Designing a minibinder against a flavodoxin-like domain

The target is a flavodoxin-like domain-containing protein from Bacteroidales.

Target sequence: MSTMKTRILALLTLVVMCTAGTFAQDRKILVAYFSWSGNTQHVAEYIARQTGGTLFRIEPVKPYPTEYTPCTEVAKAEKEQNARPAIKNRVADWDSYDTVFIGCPVWWWTAPMIINTFAESYNFKGKTVVPFCTYASTYRDETLAKIAELTPDARHLKGFGAVDRNTEGITEWLKEIKLAK

Starting binder sequence: MKVDKPKIIEVNGKKIKIVPFEYNKNGDLLVFVFEYDKETGEWRPLTDENLYPITIKELEKLLEAMQ

Predicted complex (target, then binder):
């Protein structure tokens, strides 16, 4: 009698501890982004609030020009040269993140080359990548596809494009991909 | 629309500057596009953070959205 009741209580305690341990196991989300004039930063901050994710701003060692035309020239040269602009900061605790959002504006019809640098700097095996971008009118799909192409070892969820800094539709998208908190 | 040199137009009370760049492989003219900001006195890119020239067709779509 007491031996069987003790075994049943221990089994129930183990099940509760297993489920509590499983429930307490972090599904950590990183929201990594590059932003030049702030639109992508605004969208990334919204995604982080809606997912509980940790923000990571990808910061170049060499700052891009703040004026539009000089920046377009630097961006064009980077693309033509297949450059890897250096990043001055690094994600802490990379292995702790299961899901990584990667976001950027559209530069010269695709993702900025600094996104190549970021994607090549980490191991994505076993992770989920969620592309996002900010765009004006075109090249949304091409930019999202480039981000996925740069992370071939990852699993990919449906990406999102925001017009400028407009966050409309983001919460619905995050629910669709089951990442809204 | 024909743009052989920088051109300023007005759309819904806003000044838009169109600057020709190059032709793409399909023969479409690519342009850089700016909106005048009365508060700063500066021309701001219509494509904002997005760094690329657009076709005239793409520009016309953006201008329609401004109305």

All structures here are modelled, and every effect on binding is a computed judgment of the interface, not a measurement.

Round 1 makes the swaps E49D/Y52N in a binder loop, and together they are predicted to improve binding. E49 hydrogen bonds to the target's S35, T40 and the backbone from W36 to N39. The shorter D49 keeps the charge but bonds to target S37 and T134, with a backbone link to V106. At binder position 52, tyrosine lies against target V106, W109 and Y139, whereas asparagine rests on W108 and W109 and bonds to the W109 backbone. Neither swap can be credited alone, and both enter the working design.

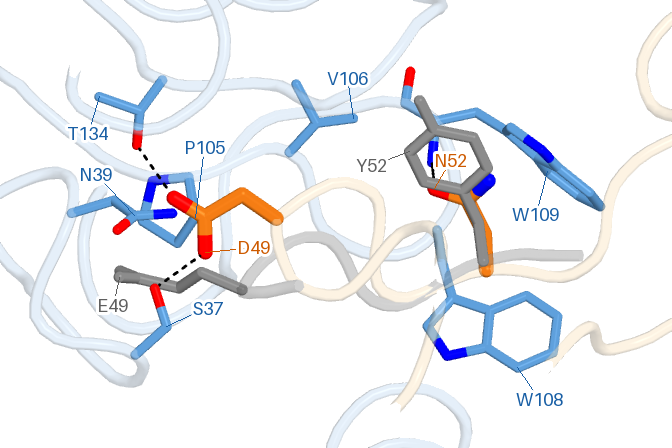
E49D/Y52N, with old side chains in gray, new ones in orange, and target residues including S37, W108, W109 and T134 in blue. Only one of the repeated predictions is pictured each time, with dashes for its possible hydrogen bonds; some don't hold up in repeat predictions, and the text doesn't count them.

Round 2 tries D49N, which is expected to hurt badly. The amide still bonds to target T134 but loses the bonds to S37 and the V106 backbone, along with the P105 contact. Asparagine is about the size of aspartate, so the missing negative charge is a likely cause. In flavodoxins, the loop corresponding to target S35 through T40 typically cradles a cofactor's phosphate, which fits a preference for an anion. The binder keeps D49.

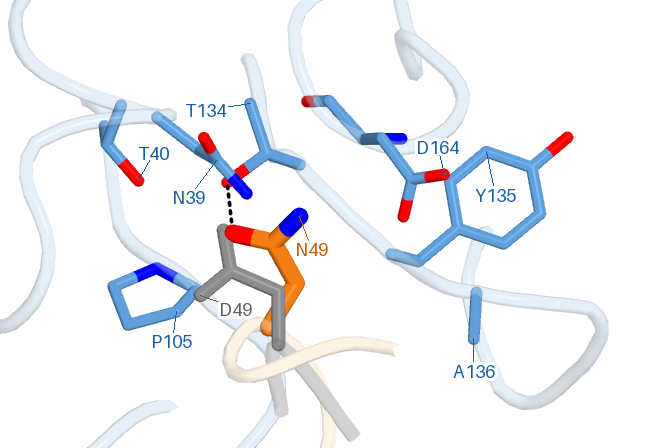
D49N among target N39, T40, P105, T134 and Y135.

In round 3, the loop swap D48G is predicted to improve binding. D48 leans on target S37, while glycine only grazes Y68 and A136. Binder N50 gains contact with target Y135, but binder D49 loses its bonds to V106 and T134, so the contacts do not readily explain the gain. Glycine may let the loop bend more easily, or it may help to remove a negative charge near target D164. G48 is carried forward.

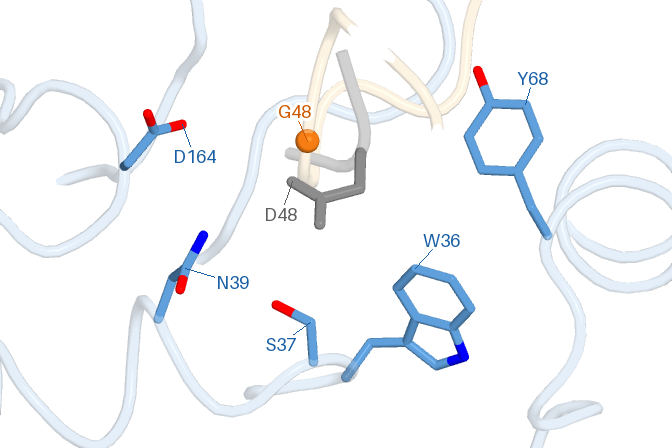
D48G with target W36, S37, N39, Y68 and D164.

Round 4 places E58Q in the binder's helix, with no appreciable change in predicted binding. Glutamate and glutamine both lie against target T138, suggesting that this contact does not need a charge. The working design retains E58.

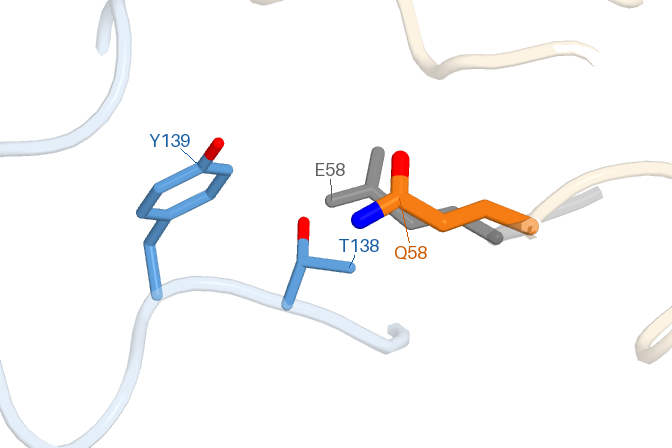
E58Q beside target T138 and Y139.

Round 5 brings N50V to the loop, and it is expected to help. Valine gives up asparagine's hydrogen bonds to the target backbone at A136 and T138, and its contact with V106. It stays against Y135 and A136 and keeps the backbone bond to Y68. Next door, binder D49 trades its bond to target S37 for bonds to T40 and T134. A compact side chain that branches at the beta carbon restricts the backbone, which may steady the loop and seat the aspartate. V50 joins the working design.

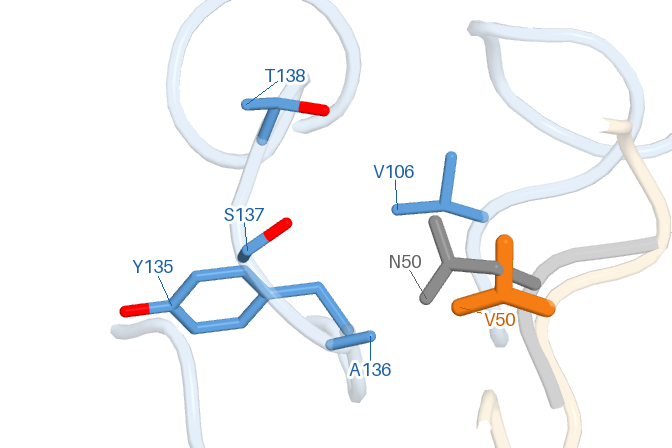
N50V near target V106, Y135, A136, S137 and T138.

Round 6 tests K38E, and predicted binding stays about level. This binder loop position has no lasting contact with the target as either lysine or glutamate, which probably explains why reversing its charge matters so little. The swap is not kept.

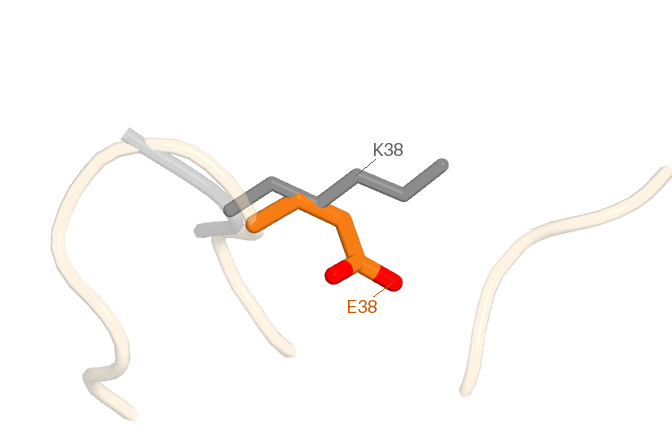
K38E, with no target residue near enough to draw.

In round 7, I56V is expected neither to help nor to hurt. It trims a carbon from a side chain in the binder's helix, and neither version steadily engages the target. I56 remains.

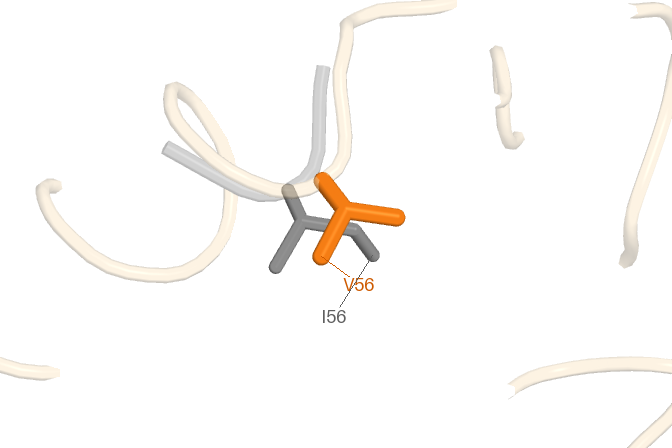
I56V, with no target residue within drawing range.

Round 8 combines E10T/K25A and leaves predicted binding much as it is. Binder position 10 lies in the first strand and position 25 in a loop, and neither holds a contact with the target before or after losing its charge. Both swaps are set aside.

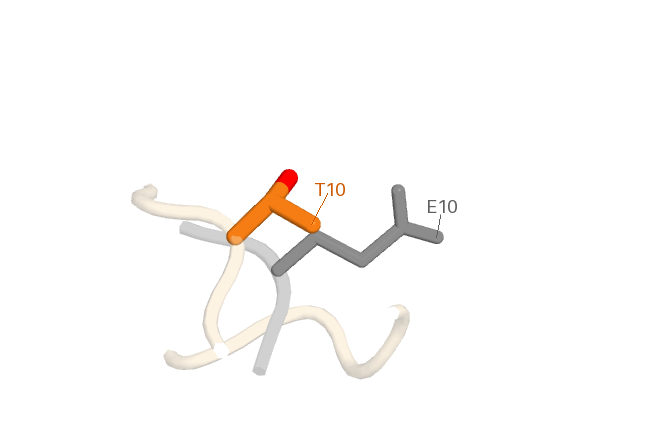
E10T, with no target residue close enough to show.

Round 9 pairs N52Y/E58L, a combination predicted to impair binding severely. Tyrosine reaches target V106 and Y139 and hydrogen bonds to T138, but it forfeits asparagine's bonds to the backbone of W108 and W109. Leucine loses the contact and hydrogen bond that binder E58 now makes with target T138. Binder D49 also shifts from target T40 and T134 toward W36 and S37. The bulky ring may buy its extra contact by displacing the loop, though its effect cannot be separated from the leucine's. The working design is unchanged.

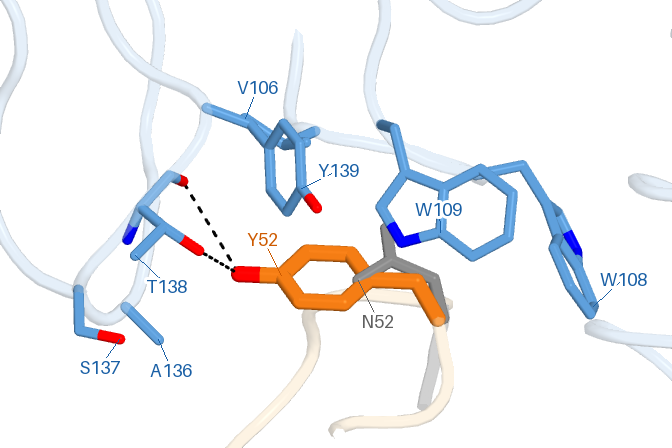
N52Y with target V106, W108, W109, T138 and Y139.

Round 10 makes the swap D49S, which is expected to hurt a great deal. Aspartate touches target N39 and P105 and bonds to T40 and T134, while serine keeps only the backbone bond to W107. Its short, neutral side chain seems unable to replace the carboxylate, in line with the asparagine result. D49 stays.

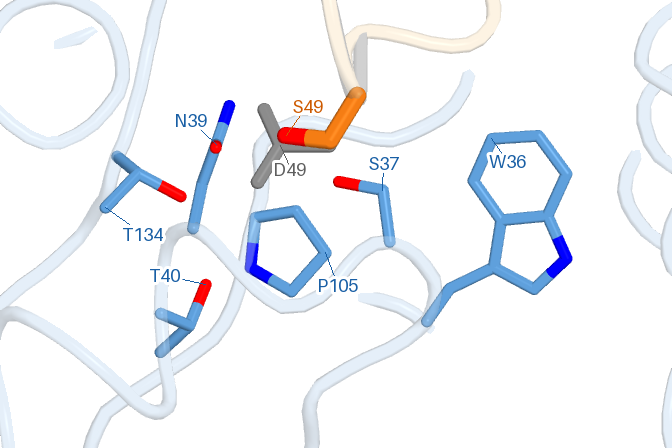
D49S among target S37, N39, T40, P105 and T134.

For round 11 the swap is L51I, and it is predicted to impair binding sharply. From the binder loop, leucine nestles among target W36, Y68, C71, T72 and W107. Isoleucine keeps backbone bonds to V106 and W108 and now leans on W108, but it loses W36 and Y68. Binder V50 also loses its backbone bond to target Y68, and binder D49 its bond to T134. The isomers are equal in size and both hydrophobic, so the pocket appears to select for shape. Leucine is retained.

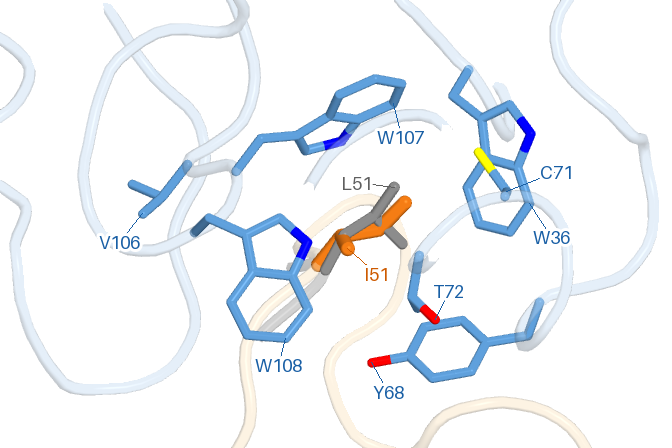
L51I surrounded by target W36, Y68, C71, T72, W107 and W108.

Round 12 tries T47L/D49Y in the loop, and the pair is expected to hurt substantially. Threonine sits against target A136, which leucine only brushes. Tyrosine lies along target W36 and S37 without aspartate's bonds to T40, T134 and W107. The earlier neutral replacements make D49Y the likelier cause, but T47L is not tested alone. Neither is adopted.

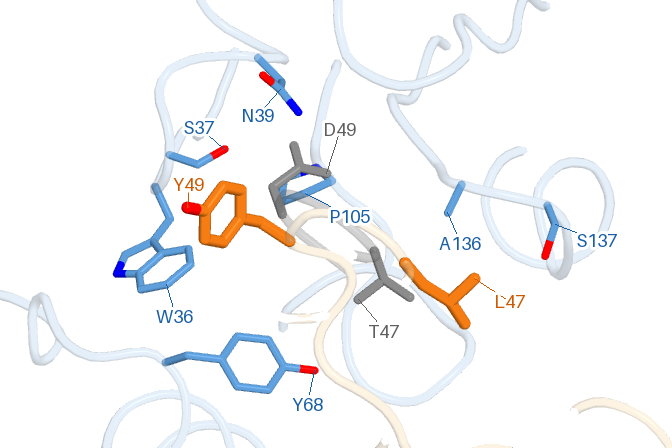
T47L/D49Y near target W36, S37, N39, Y68 and A136.

In round 13, L51A is predicted to impair binding greatly. The binder can no longer be placed reliably on the target, so there are no new contacts to read. Alanine's methyl group presumably leaves empty much of the aromatic pocket that leucine fills. The working design keeps L51.

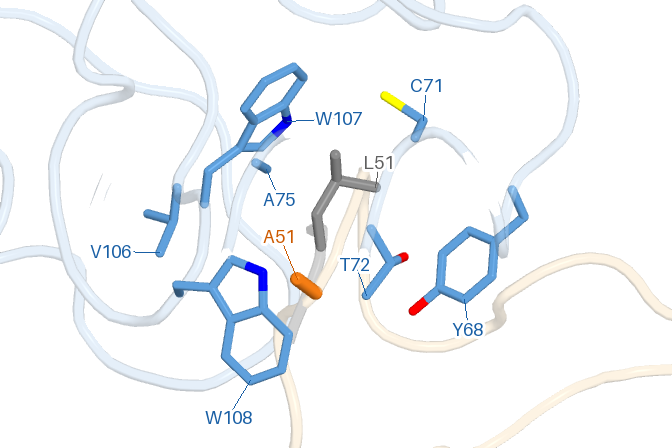
L51A with target Y68, C71, T72, A75 and W107.

Round 14 introduces V50T/A65K, with little effect on predicted binding. Threonine preserves the backbone bond to target Y68 and exchanges valine's contacts with Y135 and A136 for a contact with V106 and a bond to the A136 backbone. It branches as valine does, which fits the idea that shape counts for more than polarity here. Binder position 65, in the helix, makes no stable target contact in either form. The swaps are not carried forward.

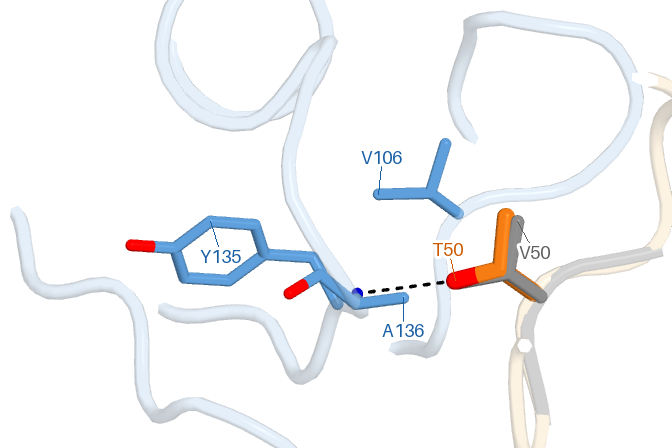
V50T beside target V106, Y135 and A136.

Round 15 applies F32P/L51M, which is expected to hurt severely. In the working design, F32 extends from the third strand to target Y68, T72 and W108, beside the pocket holding binder L51. The variant has no trustworthy bound arrangement. Proline removes the aromatic ring and tends to disrupt strands, while flexible methionine may fit the pocket less well, so either or both could be responsible. Both are dropped.

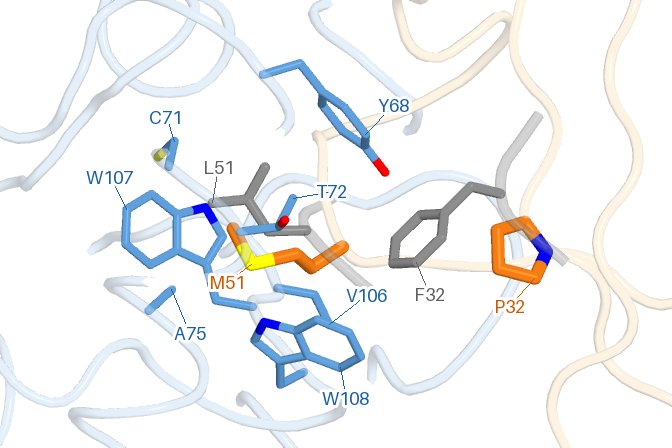
F32P/L51M with target Y68, C71, T72, W107 and W108.

Round 16 joins L51I/N52Y, and the pair is predicted to impair binding heavily. Isoleucine touches target Y68 this time but again misses W36. Tyrosine again exchanges the bonds to the target's W108 and W109 backbone for bonds to T138. L51I carries a large penalty alone, so this shows only that tyrosine does not rescue it. The working design stands.

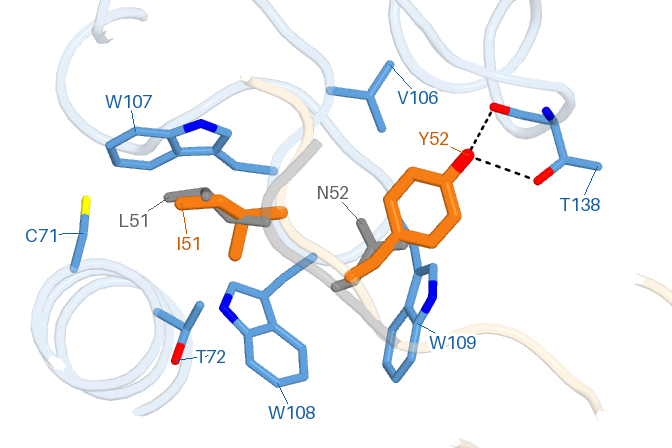
L51I/N52Y among target C71, T72, W107, W108, W109 and T138.

Round 17 tests L51N, which is expected to hurt badly. No dependable placement of the binder emerges. Asparagine is near leucine in shape, but burying a polar amide among target W36, Y68 and W107 probably costs more in lost hydration than it returns. L51 is kept.

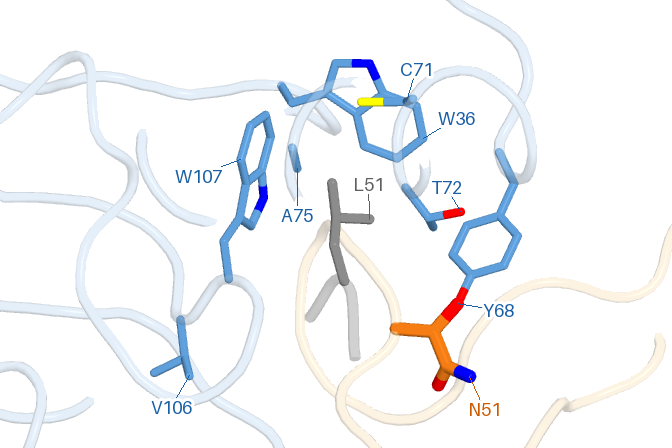
L51N with target W36, Y68, C71, T72 and W107.

The best design overall is the working design from round 5, carrying D48G/E49D/N50V/Y52N. It is predicted to bind far better than the starting binder, and its interface is modelled with confidence.

Final binder sequence: MKVDKPKIIEVNGKKIKIVPFEYNKNGDLLVFVFEYDKETGEWRPLTGDVLNPITIKELEKLLEAMQ

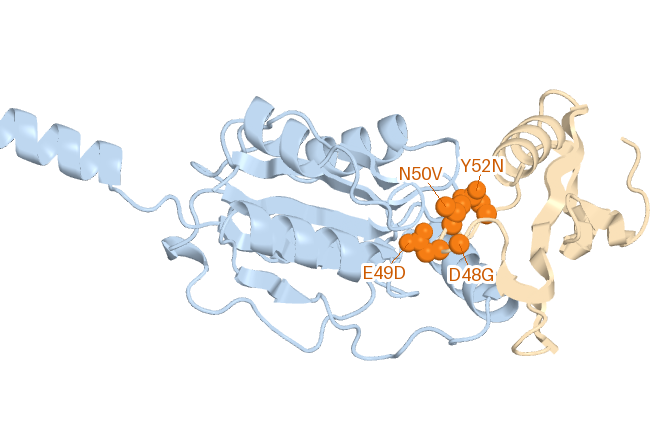
The final complex, with the target in pale blue, the binder in pale orange, and side chains that differ from the start as orange spheres.

The predictions favor a binder whose loop anchors on this target through positions 49 and 51. Position 49 wants aspartate, offering a negative charge to the polar site at target T40 and T134. Position 51 wants leucine, filling the pocket of target W36, Y68, C71, T72 and W107 while its backbone bonds to V106 and W108. Around these anchors, the favored residues are glycine at 48 and valine or threonine at 50. Asparagine at 52, bonded to the target backbone at W108 and W109, belongs to the best design, though its contribution is never isolated.

Binder F21, L30, F32, F34, P45 and P53 supply hydrophobic cover for target Y68, W108 and W109, a role inferred from contacts because none is changed alone. Glutamate and glutamine serve about equally at binder position 58, and the swaps away from the interface make little difference. The predictions argue against neutral residues at 49 and against smaller, polar or beta-branched residues at 51. Tyrosine at 52 and proline at 32 also call for caution, although the evidence for each comes only from paired swaps.